Target, aralkylamine N-acetyltransferase from Pterygota: MSSNFEGIAFSTPVPEDRYHDVIVHLRHNFFADEPINKSVELCQPGEPHAELEEHSLSTLRDGLSVMALDTETGEVIGVALNGVQHMGDLNAAQEKLEKMTDGSFKQIFGLLYSLNQTLDLFSKYEVENIFECRILSVDSRFRGRGLAKELMRRSEEVAKDAGFKVFKEDATGLFSQKIAASLGHETVYQMEYSSYTNKEGDIIFNTPSPHNSLKIMVKLLQ

Starting design, a 63-residue minibinder: MSPEERERRRREVRERFRGERERLQGLQLEALAAGDPERFNRLLAQHQEVQKAQLAAIQALDQ

Predicted structure:
Amino acid sequence: MSSNFEGIAFSTPVPEDRYHDVIVHLRHNFFADEPINKSVELCQPGEPHAELEEHSLSTLRDGLSVMALDTETGEVIGVALNGVQHMGDLNAAQEKLEKMTDGSFKQIFGLLYSLNQTLDLFSKYEVENIFECRILSVDSRFRGRGLAKELMRRSEEVAKDAGFKVFKEDATGLFSQKIAASLGHETVYQMEYSSYTNKEGDIIFNTPSPHNSLKIMVKLLQ
Amino acid sequence: MSPEERERRRREVRERFRGERERLQGLQLEALAAGDPERFNRLLAQHQEVQKAQLAAIQALDQ
């Protein structure tokens, strides 16, 4: 049988000389199209976004990310951006967030950071660091081949090899939720976007169908 | 201190703070489900103080 990944090569870690190519991929395939980002019109497809790009570059520097390449063109066609969450990092991240000027970015990450601070997975699982898949993105031309699942599966191998006990993600849309579930990740918190409102009752993140809920999902690694 | 004794003492610290951590988490999630982000954020600030106290107690075991 031919491989589902014929013409595709995977690389981990993402080498530093490919970081810009990853950023360009994200500008076109994730930053504008991610369900929460889209609901607040955070940016346009292809548009640079300083805060998202610095967040992505900081994650890449952890040396735990996986990329997929089209072997014919050398283009980045998929990524799993993986980082380390240490005890205390969320408090530091909130302090940095308070100083930022992009209101939509602050609204999105303010919620994600505060939910994770509330859940306190460090105390729950008695660990001091957590492997986090922060971005899972595949070029639209290459979707439907199981590439996102393979990127996450390889990320689990990276986490195991590095000695992590906990793998988590904030799964903001239906497709990433199904991929994580298919790999044995379990939901530890779920919020319907339609229930997250301001005091006037307006939905804050009116996400596109079929992305109805935010799930924080975890897998305990051996 | 041995690694086993350090881990035992770390568990004791976490257990000391467990009741308050779990109480604040529950109240925060109730506030969020009720559409009350101001209450959620006030409770988060209290929870963060408990988390800071727990972390400080854990770090003191290294001295």

The site centres on the target's helical residues S114, Q117, T118, L119 and S123, with M87, N91, Y189, Y196 and the acidic loop residues D120, E126 and E128 around them. Two binder helices lie against this surface. Edits, and all residues numbered 63 or lower, belong to the binder. Every structure and change in binding here is computed, not measured.

Binder R11, on helix 1, only grazes target E126. What does R11->K do?

Prediction: The modelled interaction is essentially unchanged, so the start remains the working design. Lysine keeps both the positive charge and the marginal contact with E126.

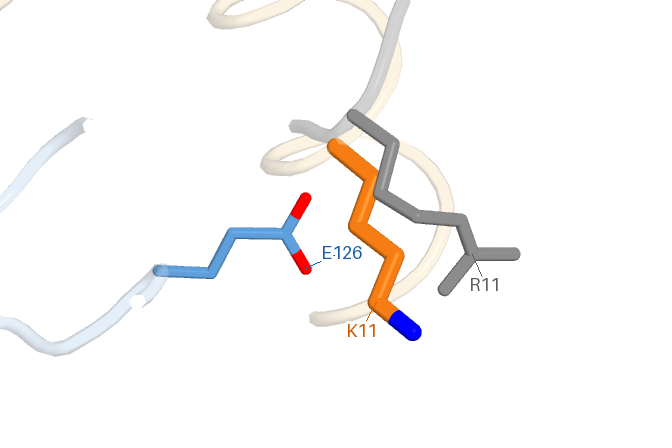
R11->K beside target E126, with the old side chain gray, the new one orange and target residues blue. Only one of the repeated predictions is pictured each time, with dashes for its possible hydrogen bonds; the description keeps to bonds found in a majority of the models.

L29, on helix 1, rests against target T118 and Y189. How does L29->R fare?

Prediction: A large predicted loss rules it out. The variant cannot be placed reliably on the target, so its contacts are unknown. A long, charged side chain probably suits this spot poorly compared with nonpolar leucine.

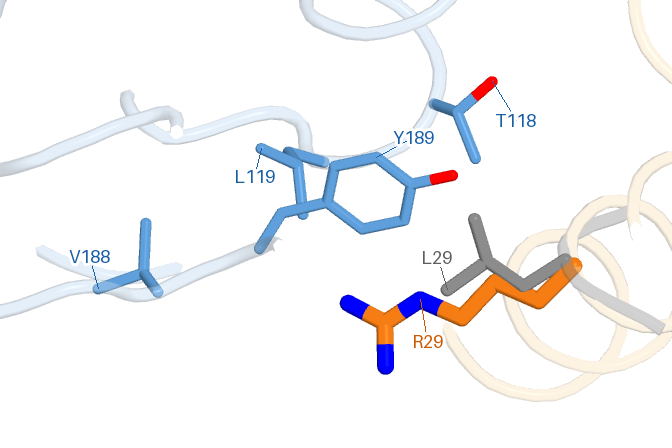
L29->R with target T118, L119, V188 and Y189.

R18, on helix 1, has no consistent target contact. Does R18->V matter?

Prediction: The variant ranks worse and is dropped. Valine has no lasting contact either, so contacts do not explain the result. Its lower helix propensity may contribute.

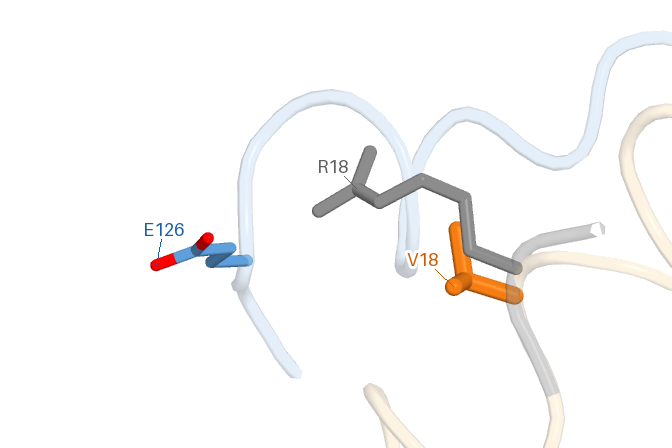
R18->V with target E126.

L32, on helix 1, lies against target Y196. What follows from L32->Y?

Prediction: This is expected to be a much weaker binder, and leucine stays. Tyrosine still meets Y196, but its larger, rigid ring may fit the space less well.

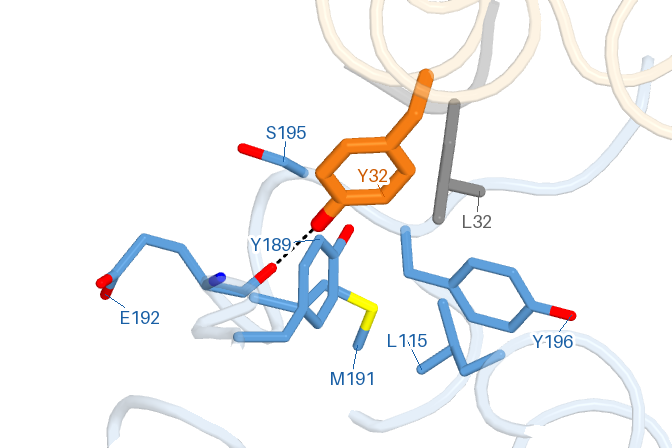
L32->Y with target L115, Y189, M191 and Y196.

R21 touches target S123, Q28 hydrogen-bonds to T118, and L44, on helix 2, sits against S114 and Q117. What happens with R21->K, Q28->S and L44->T together?

Prediction: The modelled interaction gets far weaker, and none is kept. K21 forms a salt bridge with target D120 and a hydrogen bond to S123, and T44 hydrogen-bonds to T118. However, position 28 loses its bond to T118, Q54 loses its bond to S123, and R14 leaves E126. These losses may outweigh the additions, though no single edit can be blamed.

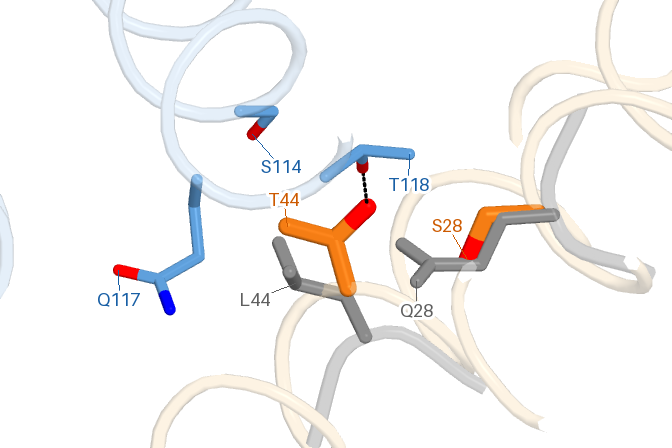
L44->T and Q28->S with target S114, Q117 and T118.

Q48, on helix 2, hydrogen-bonds to target N91. How does Q48->M compare?

Prediction: The edit is expected to enhance affinity and joins the working design. Methionine gives up the hydrogen bond and settles against target Q117. Its flexible, nonpolar chain may offer more here than a polar bond that competes with water.

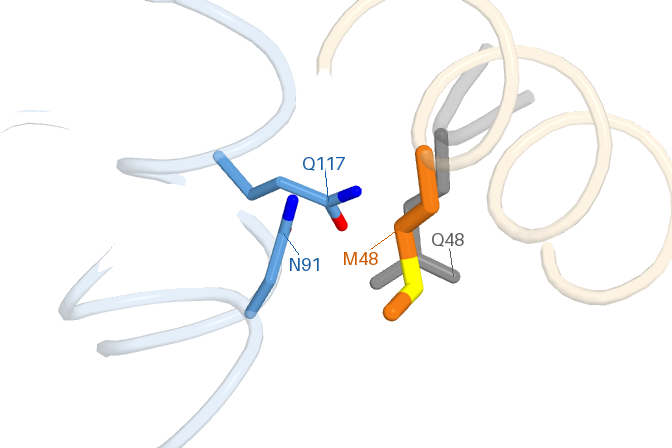
Q48->M with target N91 and Q117.

R10, on helix 1, forms a salt bridge with target E128, Q28 hydrogen-bonds to T118, and L32 touches Y196. What comes of R10->I, Q28->H and L32->R?

Prediction: The variant ranks far worse and is set aside. I10 hardly reaches E128, although binder R6 takes up a salt bridge there. H28 keeps the T118 bond, and R32 still meets Y196. Removing charge at 10 or adding it at 32 could be costly, but the effects cannot be separated.

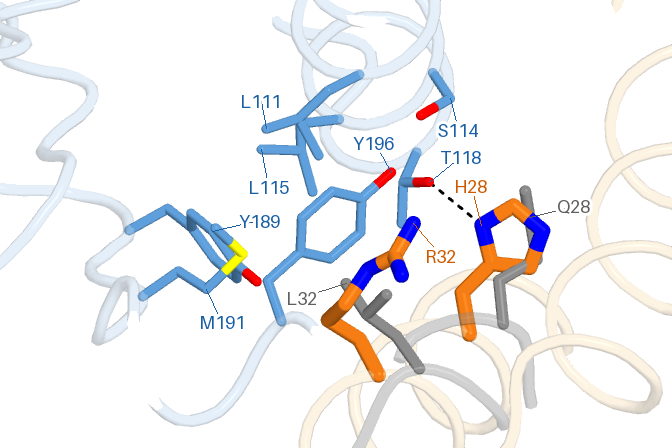
L32->R and Q28->H with target L115, T118, Y189 and Y196.

R10 both lies against target E128 and pairs with its charge. What about R10->K alone?

Prediction: A predicted gain brings K10 into the working design alongside M48. Lysine keeps both interactions, while binder E7 and D62 now sit near the like-charged E128. These contacts do not account for the improvement.

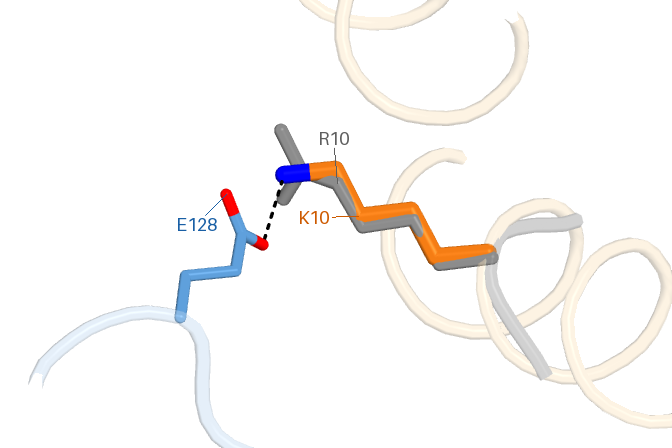
R10->K with target E128.

With K10 next door, R11 still just brushes target E126. How does R11->K fare in this setting?

Prediction: It ranks about the same, and R11 stays. K11 now forms a salt bridge with E126, which suggests that an extra charge pair need not repay the cost of displacing water.

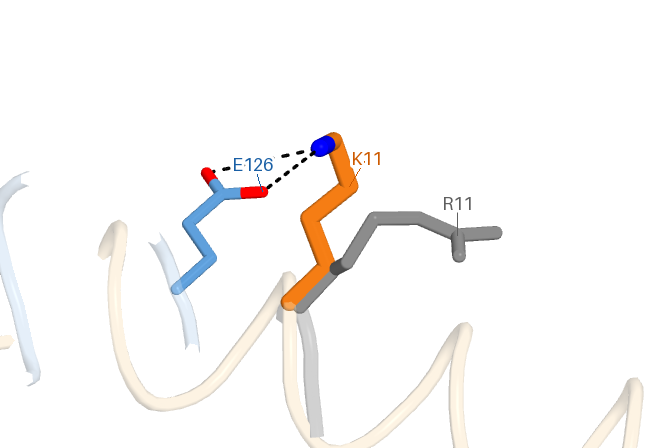
R11->K with target E126.

In the working design, L32 makes only glancing contact with target L115 and Y189. What does L32->Y do here?

Prediction: The edit is expected to reduce affinity and is left out. Tyrosine lies against target M191 and Y196, yet leucine is preferred in both backgrounds, perhaps because shape matters more here than added contact.

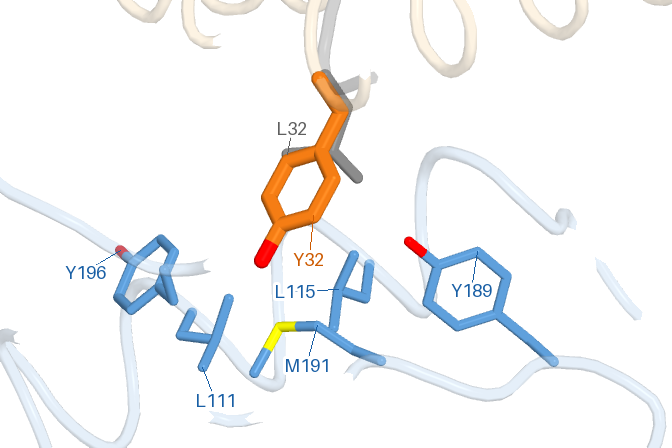
L32->Y with target L115, Y189, M191 and Y196.

Q28 hydrogen-bonds to target Q117 and T118. On helix 2, Q51 bonds to Q117 and D120, and I58 touches M87. What is the effect of Q28->L, Q51->H and I58->K?

Prediction: The predicted loss is large, with no dependable bound structure, and the working design stands. Leucine cannot make glutamine's side-chain hydrogen bonds, histidine has a different reach, and lysine brings charge toward nonpolar M87. Any of these could contribute.

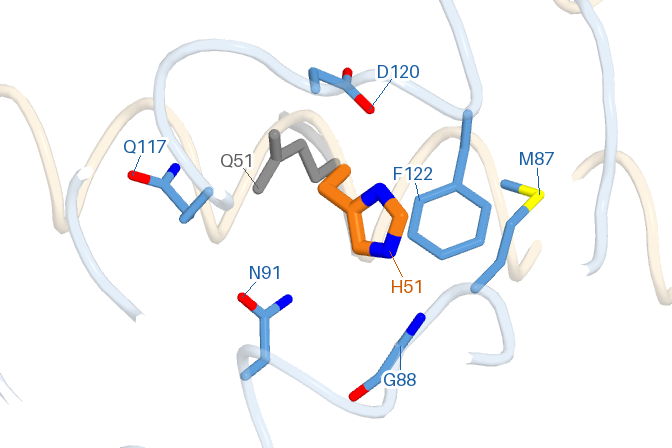
Q51->H, overlaid on the earlier design's pose, with target M87, N91, Q117 and D120.

K10 pairs with target E128, M48 touches N91 and Q117, and L55, on helix 2, meets M87. Where do K10->A, M48->Q and L55->I leave the design?

Prediction: Expected affinity holds about level, and the edits are not adopted. A10 loses E128, but binder R6 bridges to it instead. Q48 hydrogen-bonds to Q117, I55 keeps M87, and binder E7 and D62 are no longer near E128. These shifts may offset giving up K10 and M48.

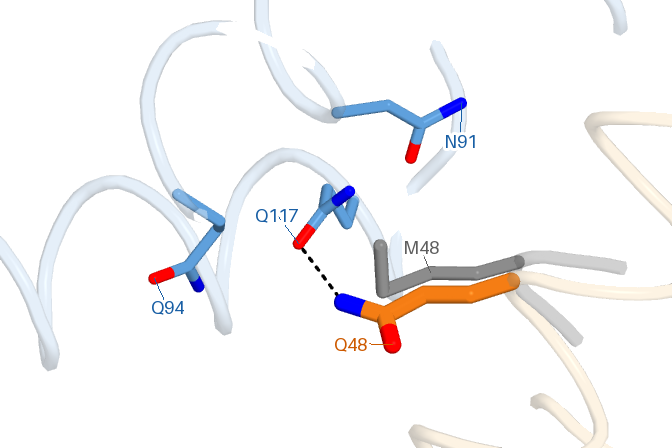
M48->Q with target N91, Q94 and Q117.

On helix 1, R11 grazes target E126 and R14 rests against it, while P37, on helix 2, has no regular partner. What do R11->K, R14->F and P37->L do together?

Prediction: The modelled interaction gets stronger, and all three enter the working design. F14 spreads across target M87, S123 and E126, L37 reaches Y196, and K11 remains marginal. Binder R6 and R21 gain salt bridges with E128 and D120, respectively. Since R11->K alone is neutral, the new nonpolar contacts are a likelier cause, though neither is tested by itself.

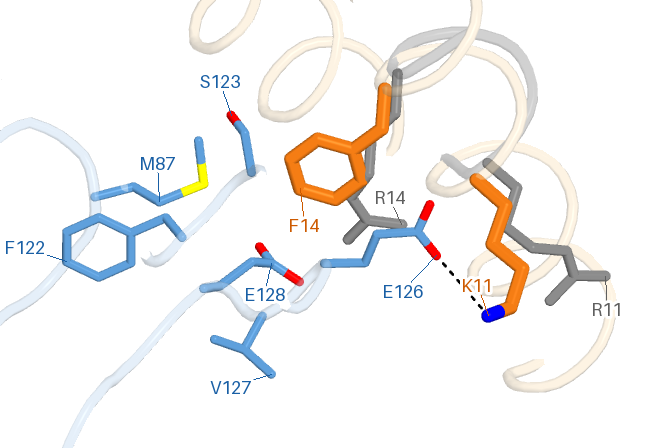
R14->F and R11->K with target M87, S123 and E126.

Q28 hydrogen-bonds to target T118, L37 touches Y196, and H47, on helix 2, leans on T118. How do Q28->S, L37->V and H47->F compare?

Prediction: There is no clear predicted gain or loss, so the working design is retained. S28 scarcely reaches T118, V37 loses Y196, and the bridge from R21 to D120 goes. F47 covers T118 and D120, and L44 adds contact with T118, which may compensate.

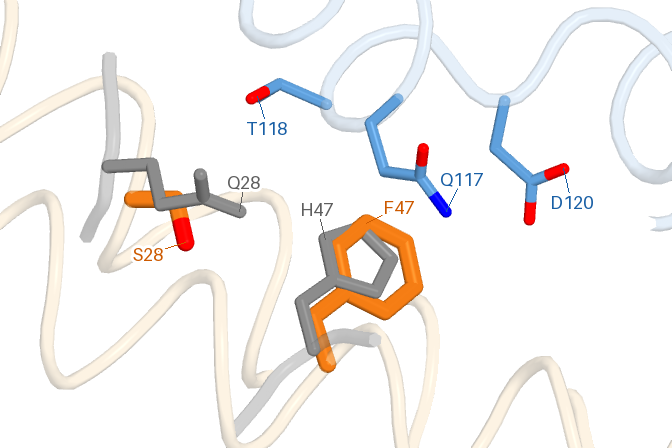
H47->F and Q28->S with target Q117, T118 and D120.

F14 contacts target M87, S123 and E126. On helix 2, M48 meets N91 and Q117, and K52 skims N91. What results from F14->L, M48->H and K52->Y?

Prediction: The variant ranks level with the working design and does not replace it. L14 loses M87, while H48 and Y52 both touch target N91 and hydrogen-bond to E95. The added polar contacts may balance the lost packing.

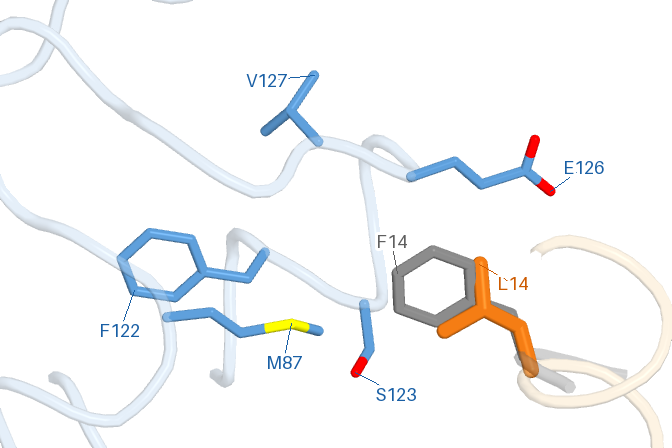
F14->L with target M87, S123 and E126.

The ring of F14 spans target M87, S123 and E126. What does F14->M do by itself?

Prediction: Modelled binding is much the same, and F14 stays. Methionine retains only E126, but binder K10 hydrogen-bonds to that residue's backbone and K11 moves against it. The ring appears dispensable when its neighbours adjust.

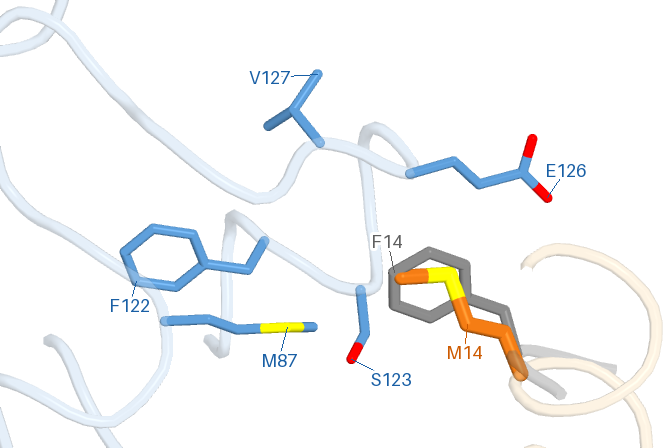
F14->M with target M87, S123 and E126.

The best design overall carries R10->K, R11->K, R14->F, P37->L and Q48->M. It has a confidently predicted interface and is expected to be a far stronger binder than the start.

Final design: MSPEERERRKKEVFERFRGERERLQGLQLEALAAGDLERFNRLLAQHMEVQKAQLAAIQALDQ

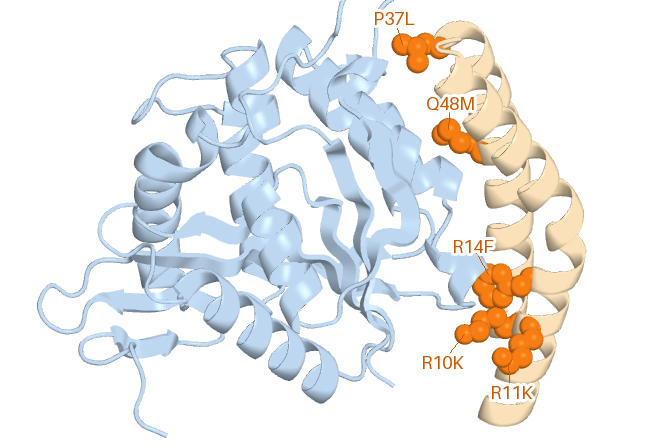
The final complex, with the target pale blue, the binder pale orange and side chains that differ from the start as orange spheres.

The predictions favor a binder that surrounds target T118 and its neighbours with both packing and hydrogen bonds. Binder L29, F40, L44 and H47 supply packing, while Q25, Q28, Q51 and Q54 supply the bonds. Around this centre, they favor leucine at 32 near target Y196 and methionine at 48 against Q117, although polar residues at 48 hold level in combinations. Nonpolar side chains at 14 and 37 are favored as part of a joint change, with methionine serving about as well as phenylalanine at 14. Binder L55 and I58 cover target M87.

The target's acidic residues are met by positive side chains: R21 at D120, and R6 and K10 at E128, with lysine preferred to arginine at 10. The predictions argue against arginine at 29, tyrosine at 32 and valine at 18, even though 18 has no consistent target contact. Replacing Q28 calls for caution, since most combinations that do so rank far worse, but its own contribution is never isolated.